# Fitting a nanobody to a DUF1971 protein

A lysine sits just beyond a short helix on our target, paired with two aspartates from the starting nanobody. The target is a DUF1971 domain-containing protein from Sphingomonadales, possibly just one domain of it. Nothing here has been tested at the bench: structures and binding outcomes alike are computed.

Target sequence: MTEPYKSTPEFDQDSLPDALRKAHSTKEGVWGLLVVGKGAVRLVFHEPRREVSVRPGQPAVIPPQAVHHVETDGPMLMHVEFHTHDPSSAAG

Starting nanobody: EVKLVESGGGLVQPGGSLRLSCAASGSLSDIFSVGWYRQTPGKQRDLVADIGTSGSTDYGDSVKGRFTISRDNTKNTVYLQMNSLKPEDTAVYYCYGIDYEYAQYWGQGTQVTVSS

Computed backbone of the complex, before any changes:
């Protein structure tokens, strides 16, 4: 796993910014990695529509420019790590 | 780094209007959502309005139809036109932005007081 160039602070169900609950995307060339420390988060991609349940130990990749939003259902802890290439790649 | 500076707050009578401005010191091109929150003492900050890069807007329920958010990218400025003001609109209004790396930026706040 490569190291991210930036990581957000930890968010819970109350501190998660409202803007992340609405349609948004990363920039061209920027990959996100959604990491859940507690609970679960639903990552919803818009085109094509698909949903990913993100749980501890199973981080989810957000490809560049993919329109998505985050949904919560109860207590959770999460953060996002940012990379300049696919963080799930074995080569890193 | 983006710095956000509010102006335009003040005292106004019920039924009056104010226009708030939020000037950004950096480019708003890295900010995917910018807008306004307000806070009364002892309460959490509530969304008033925001505007995205596509021009998409969102409003808090209590201000819909009375407030209008707009942005001028050439001036790096976001405006909040507040009409038909009510005493319950009294609050500190904060400009807020969030960039594509989820860094959050808050202005210093500007007081809006609606009282006769």
């Amino acid at each position: 796993m490569t190291e991210p160039y930036k990581s957000t602070p930890e968010f819970d169900q109350d501190s998660l910014p409202d803007a992340l609950r609405k349609a948004h995307s990363t920039k061209e060339g920027v990959w996100g990695l959604l990491v859940v420390g507690k609970g679960a988060v639903r990552l919803v991609f818009h085109e094509p529509r698909r949903e990913v349940s993100v749980r501890p130990g199973q981080p989810a990749v957000i490809p560049p420019q993919a329109v998505h939003h985050v949904e919560t259902d109860g207590p959770m802890l999460m953060h996002v790590e940012f990379h300049t290439h696919d963080p799930s790649s074995a080569a890193g | 780094e983006v710095k956000l500076v509010e102006s335009g707050g003040g005292l106004v009578q019920p039924g009056g209007s104010l226009r708030l401005s939020c000037a950004a010191s950096g480019s708003l091109s890295d900010i995917f959502s910018v807008g306004w929150y307000r806070q009364t003492p002892g309460k959490q900050r509530d969304l008033v309005a925001d505007i995205g890069t596509s021009g998409s807007t969102d409003y808090g329920d209590s201000v819909k139809g009375r407030f209008t958010i707009s942005r001028d990218n050439t001036k790096n400025t976001v405006y909040l036109q507040m009409n038909s003001l009510k005493p319950e609109d009294t609050a500190v209004y904060y400009c807020y932005g969030i960039d594509y790396e989820y860094a959050q930026y808050w202005g210093q706040g500007t007081q809006v007081t609606v009282s006769s």

Numbering is sequential along each chain, not an antibody scheme. Target residues are marked as such; all others are the binder's. Each trial mutates the running best, initially the starting nanobody.

## The CDR loops and target Lys22

Problem: Trial 1 makes Phe32Ile, Gly52Met, Thr53Ser and Ala103Glu. Phe32 in CDR1 touches target Ala19, Leu20 and His24, CDR2's Gly52 and Thr53 make no lasting contact, and CDR3's Ala103 grazes target Lys6. Is the target held more firmly afterwards?

Solution: Yes, more firmly, the prediction says, and all four carry forward. Met52 lies against target Ala19 and Lys22, while Glu103 forms a salt bridge with target Lys6. Ile32 keeps only target His24, and Ser53 stays clear. The added packing and charge pairing probably help, though no mutation is isolated.

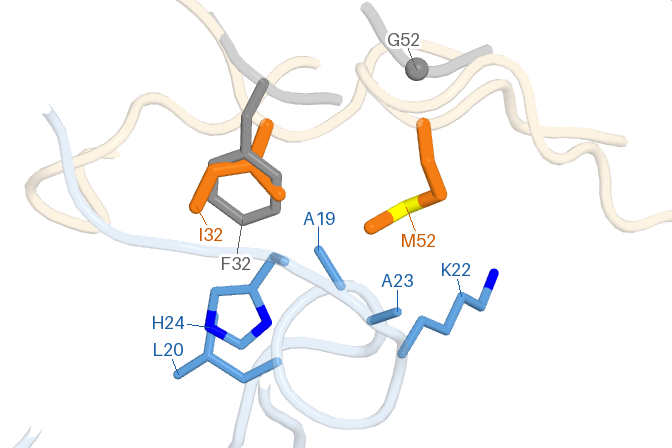
Phe32Ile and Gly52Met near target Ala19, Lys22 and His24, with old side chains gray, new ones orange and target residues blue. Each close-up shows one of several predicted models, with close polar atoms joined by dashes; the text goes by what most predictions agree on, which may be fewer bonds.

Problem: Trial 2 makes Asp50Thr, Ile98Asp, Tyr100Pro and Gln104Glu. Asp50 in CDR2 pairs with target Lys22. In CDR3, Ile98 and Gln104 touch target Pro17, and Tyr100 covers target Ser25, Thr26 and Lys27. True or false: this costs binding.

Solution: True, predicted binding falls sharply, and no reliable complex emerges. Removing a salt bridge while putting acids beside a nonpolar proline may explain it.

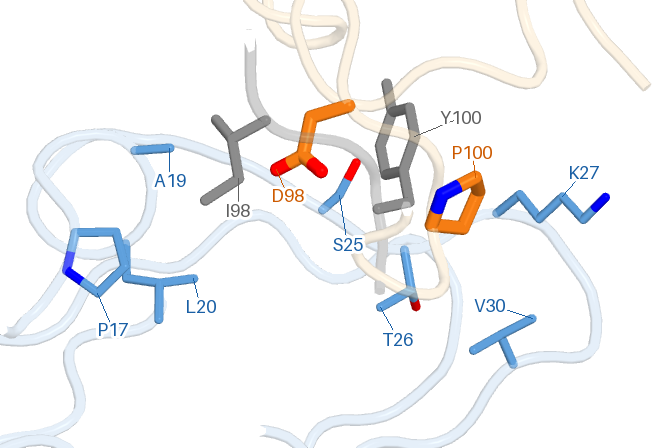
Tyr100Pro and Ile98Asp with target Pro17, Thr26 and Lys27.

Problem: Trial 3 makes Met52Thr, Ile98Val, Glu101Trp and Glu103Trp. Met52 touches target Ala19 and Lys22, and Ile98 target Pro17. Both CDR3 glutamates pair with target Lys6, and Glu101 hydrogen-bonds to target Tyr5. Does this variant bind better or worse?

Solution: Far worse in the prediction, with its placement uncertain. Bulky, neutral tryptophans probably make poor partners for the lysine.

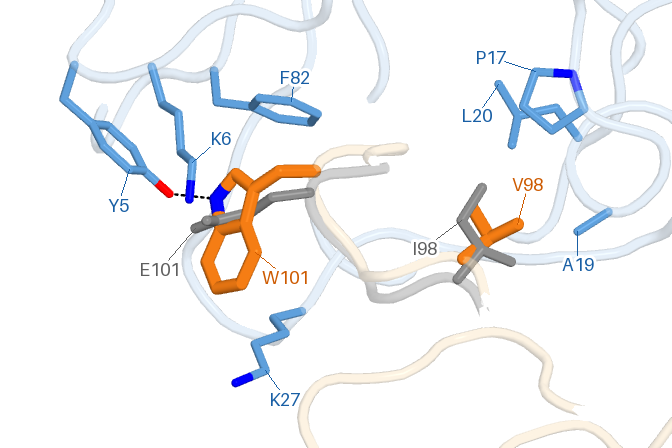
Glu101Trp and Ile98Val with target Tyr5, Lys6 and Pro17.

Problem: Trial 4 makes Asp50Leu and Ile98Val, at residues meeting target Lys22 and Pro17 respectively. Does the grip tighten?

Solution: No, it is predicted to loosen. Leu50 touches target Asp18, and the shorter Val98 shifts to target Ala19. Asp58 also loses its salt bridge, so target Lys22 is left without either charged partner, a likely cost.

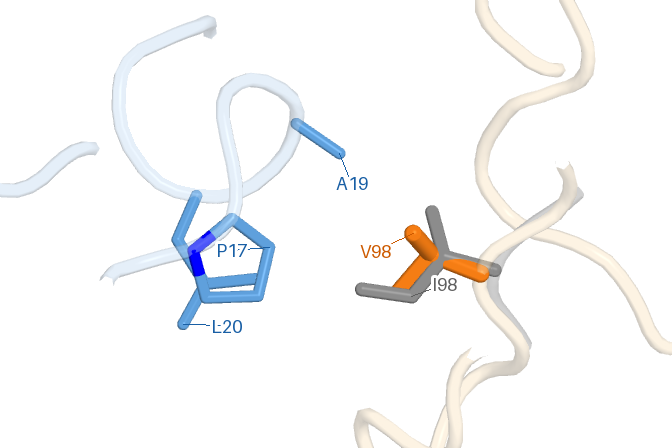
Ile98Val beside target Pro17, Ala19 and Leu20.

## The helix and the neighboring strands

Problem: Trial 5 makes Ser33Gly in CDR1 and Tyr96Leu in CDR3. The old residues only brush target Ala19 and Pro17, respectively. True or false: binding suffers.

Solution: False; predicted binding is about the same, and the running best stays. Neither replacement keeps a lasting contact, suggesting those light touches contribute little.

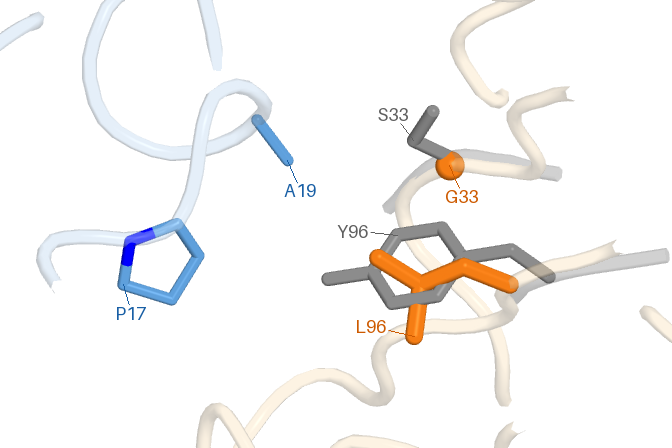
Ser33Gly and Tyr96Leu near target Pro17 and Ala19.

Problem: Trial 6 makes Ile98Ala and Tyr102Thr. Ile98 rests on target Pro17. Tyr102 in CDR3 nestles among target Thr8, Leu20, His24, Val80 and Phe82, hydrogen-bonding to the histidine. Better or worse?

Solution: Much worse, by prediction. Thr102 touches target Thr8, Phe11, Pro17 and Leu20 but loses the rest, hydrogen bond included. Ala98 merely skims target Ala19. Both side chains seem too small to fill the space vacated.

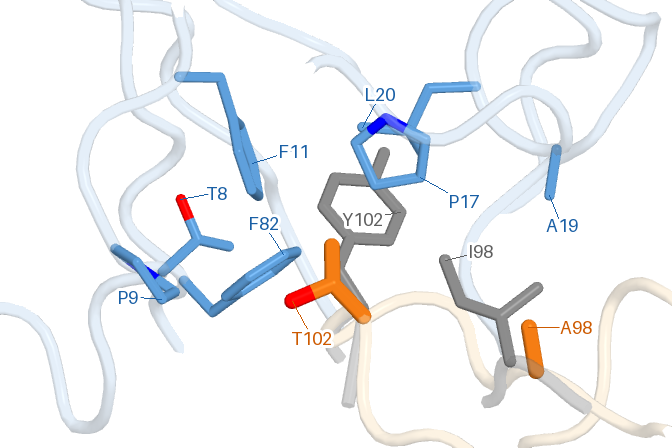
Tyr102Thr and Ile98Ala with target Thr8, Phe11, Pro17 and Leu20.

Problem: Trial 7 makes Asp50Val, Tyr100Glu, Glu101Trp and Glu103Val. The original acids pair with target Lys22 and Lys6, while Tyr100 lies along target Ser25 to Lys27. Is the target bound more firmly?

Solution: No, far less firmly in the model, which finds no convincing arrangement. Stripping the acidic partners from both lysines is the probable cause.

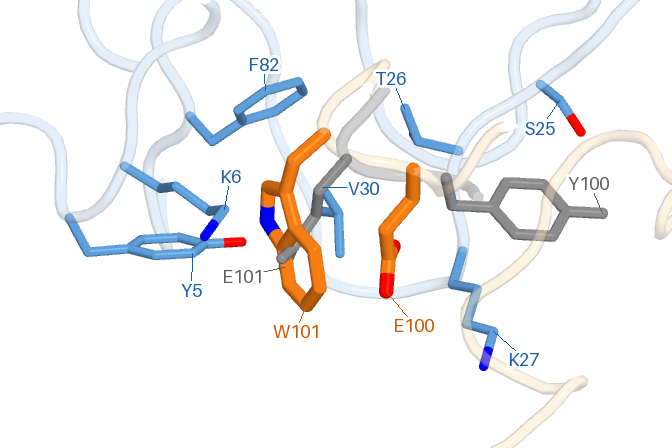
Glu101Trp and Tyr100Glu with target Lys6, Thr26 and Lys27.

Problem: Trial 8 makes Asp50Trp, Tyr96Asp, Glu101Pro and Tyr102Asp. The old residues meet, in order, target Lys22, Pro17 (lightly), Tyr5 and Lys6, and the patch around Phe82. True or false: binding is lost.

Solution: True, the predicted loss is large and the pose unreliable. Aspartate plausibly suits the greasy patch poorly, and proline may distort CDR3, but the effects cannot be separated.

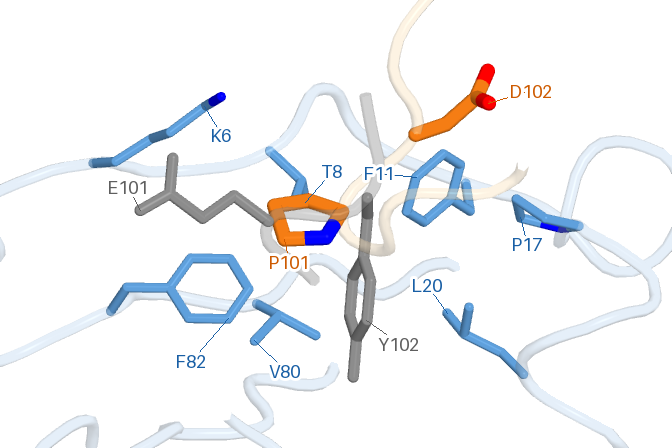
Tyr102Asp and Glu101Pro, laid onto the earlier design's pose, with target Lys6, Leu20 and Phe82.

## The lysines and the loop at target Thr26

Problem: Trial 9 makes Asp58Glu and Tyr96Glu. Asp58 in CDR2 both leans on and pairs with target Lys22; Tyr96 grazes target Pro17. Does binding improve or drop?

Solution: It is predicted to drop steeply. Glu58 keeps the salt bridge but not the packing, Glu96 makes no lasting contact, and Gln104 leaves target Pro17. These modest changes do not readily explain so large a fall.

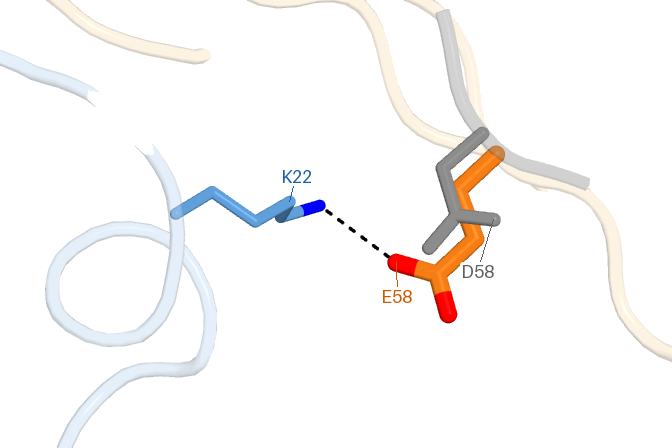
Asp58Glu beside target Lys22.

Problem: Trial 10 makes Ser33Ala and Tyr100Ile. Ser33 brushes target Ala19, and Tyr100 spans target Ser25 to Lys27. Is the hold any firmer?

Solution: Yes, the computed hold is firmer, and both join the running best. Ala33 still brushes target Ala19, and Ile100 keeps target Thr26 and Lys27. Tyr102 gains a hydrogen bond to target His68, and Glu101 reaches target Phe82. A smaller residue at 100 may let its neighbors settle, though Ala33 could contribute.

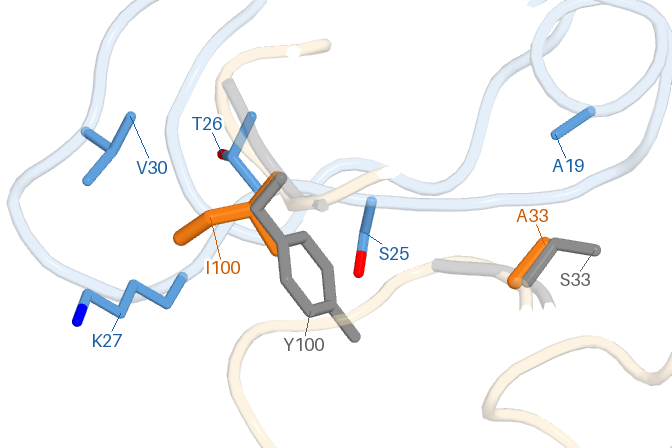
Tyr100Ile and Ser33Ala with target Ala19, Thr26 and Lys27.

Problem: Trial 11 makes Asp50Thr and Glu101Ile. Asp50 pairs with target Lys22, while Glu101 bonds to target Tyr5 and Lys6 and touches target Phe82. True or false: this weakens binding.

Solution: True, and heavily, in the prediction. Thr50 loses contact. Ile101 touches target Lys6 and Phe82 but can form neither side-chain bond, suggesting that packing alone cannot replace these polar links.

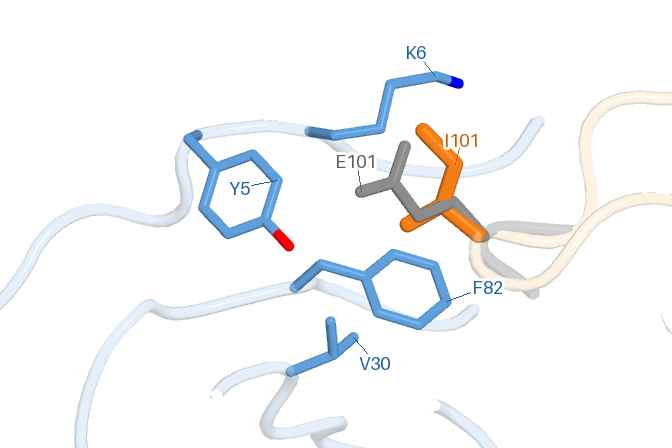
Glu101Ile with target Tyr5, Lys6 and Phe82.

Problem: Trial 12 makes Ile32Val, Asp58Leu, Ile100Phe and Tyr102Asp. The old residues meet, in order, target His24, Lys22, Thr26 and Lys27, and the patch around Phe82. Would this bind better or worse?

Solution: Far worse, the model predicts, with no dependable pose. Losing the Tyr102 ring and a salt bridge together is the likeliest reason.

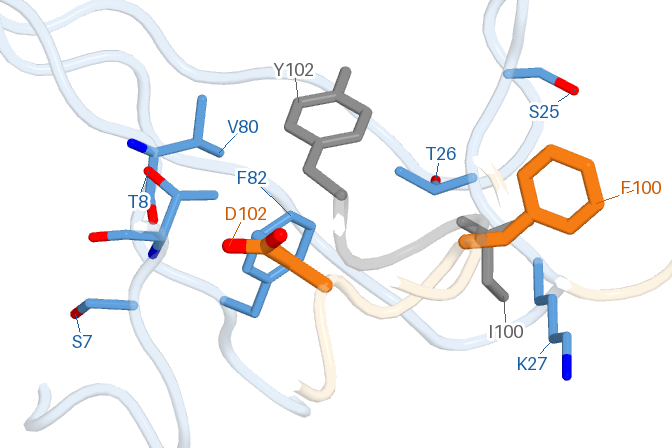
Tyr102Asp and Ile100Phe with target Thr8, Lys27, Val80 and Phe82.

Problem: Trial 13 makes Ile31Leu and Met52Arg. Ile31 in CDR1 has no lasting contact, while Met52 lies on target Ala19 and Lys22. Does the target end up more firmly bound?

Solution: No, predicted binding is much weaker. Leu31 stays clear, but Arg52 brings positive charge up against target Lys22, so repulsion is the likely culprit. Ile100 also slips off target Thr26.

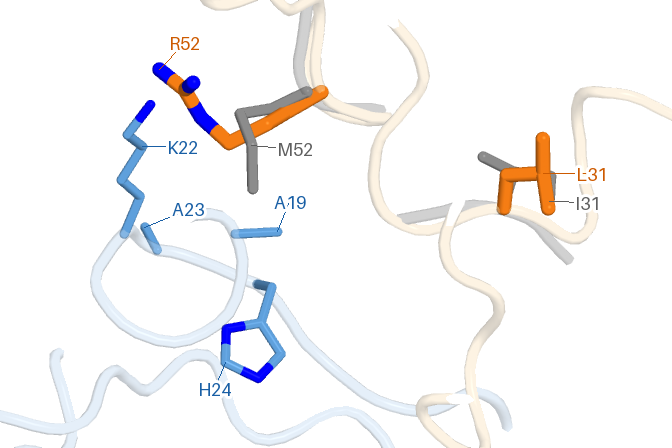
Met52Arg and Ile31Leu with target Ala19, Lys22 and His24.

Problem: Trial 14 makes Ile31Leu and Ile100Asn. Ile31 stays off the target, and Ile100 touches target Thr26 and Lys27. True or false: some binding is sacrificed.

Solution: False; predicted binding improves, and both carry forward. Asn100 hydrogen-bonds to the backbone of target Lys27, and Tyr102 picks up target Thr26, although Glu101 loses its salt bridge. Leu31 still makes no lasting contact, so an amide suited to the loop's backbone is the likelier, though unproven, source.

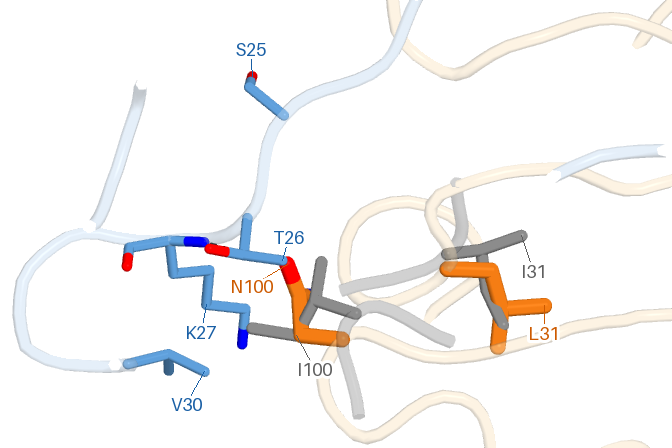
Ile100Asn and Ile31Leu with target Thr26 and Lys27.

## Around target Pro17

Problem: Trial 15 makes Ala33Tyr and Ile98Phe. Ala33 skims target Ala19, and Ile98 rests on target Pro17. Better or worse than the running best?

Solution: Far worse, as computed. Tyr33 reaches target Asp18, Ala19 and Lys22, and Phe98 target Pro17, Ala19 and Leu20. Glu101 regains its salt bridge, but Asp30 loses its own to target Lys27, and Met52 and Asp58 lose packing. The rings may crowd the helix and displace their neighbors.

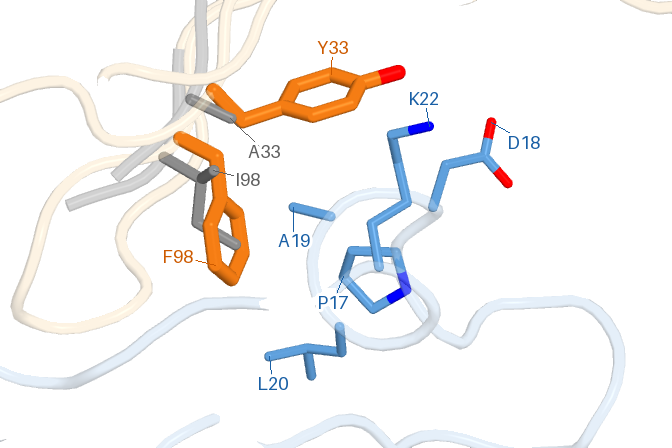
Ile98Phe and Ala33Tyr with target Pro17, Ala19, Leu20 and Lys22.

Problem: Trial 16 makes Asp50Gly, Asp58Thr, Ile98Leu and Asn100Gln. Both aspartates pair with target Lys22, Ile98 touches target Pro17, and Asn100 bonds to the target Lys27 backbone. Is the grip firmer?

Solution: No, it is predicted to be far weaker. Gln100 preserves the backbone bond, and Leu98 touches target Pro17 and Leu20. Both salt bridges to target Lys22 vanish, however, which probably dominates.

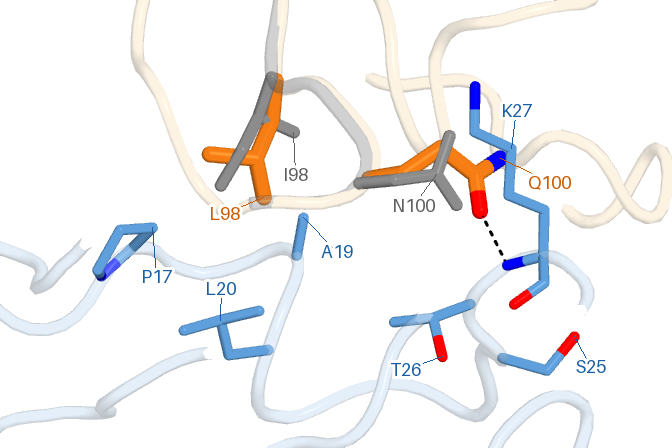
Asn100Gln and Ile98Leu with target Pro17, Leu20 and Lys27.

Problem: Trial 17 makes Tyr96Thr and Gln104Leu. Both old residues touch target Pro17, Tyr96 only faintly. True or false: this costs binding.

Solution: True, predicted binding drops. Leu104 keeps its contact and Thr96 has none, a small change that leaves the loss largely unexplained.

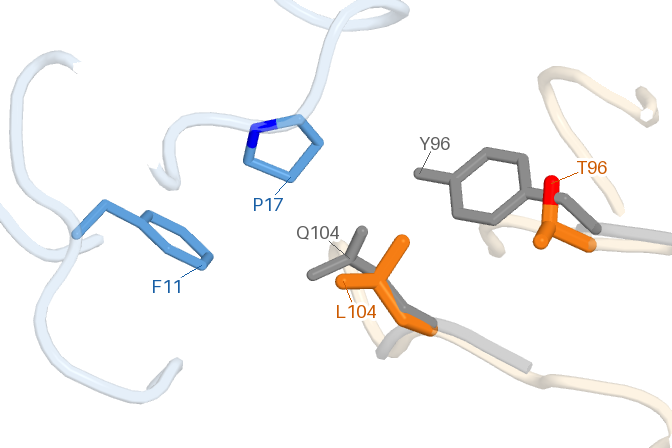
Gln104Leu and Tyr96Thr near target Phe11 and Pro17.

## What this target wants

The best design overall comes from trial 14. It carries Ile31Leu, Phe32Ile, Ser33Ala, Gly52Met, Thr53Ser, Tyr100Asn and Ala103Glu, and is predicted to bind far better than the start, with a confidently modelled interface.

Final nanobody: EVKLVESGGGLVQPGGSLRLSCAASGSLSDLIAVGWYRQTPGKQRDLVADIMSSGSTDYGDSVKGRFTISRDNTKNTVYLQMNSLKPEDTAVYYCYGIDNEYEQYWGQGTQVTVSS

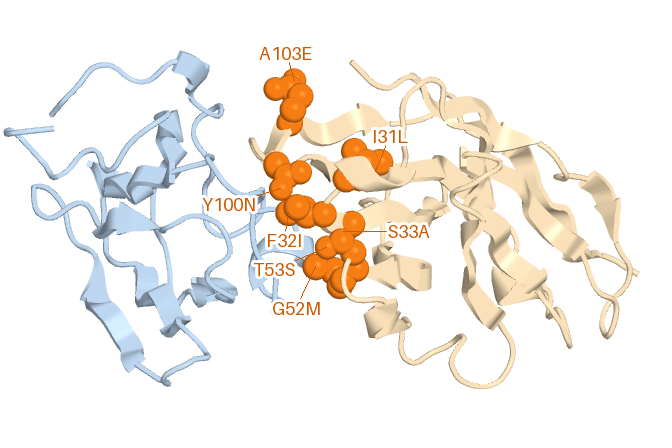
The whole final complex, target pale blue and binder pale orange, with side chains that differ from the start as orange spheres.

Every trial changes several residues, so these preferences are inferences. The predictions favor aspartates at 50 and 58 around target Lys22, with neutral, flexible Met52 alongside. They favor Glu101 and Glu103 facing target Tyr5 and Lys6, and tyrosine at 102, whose ring covers target Leu20, Val80 and Phe82 while the residue hydrogen-bonds to target His24 and His68.

They also favor medium-sized, branched Ile98 on target Pro17, a small residue at 33, and asparagine at 100 for the target Lys27 backbone. Asp30, Tyr37 and Gln104 remain throughout the improvements, meeting target Lys27, Asp18 and Pro17.

The predictions disfavor removing the acids, placing positive charge beside target Lys22, shrinking or charging residue 102, and crowding the helix with rings, even when those rings add contacts.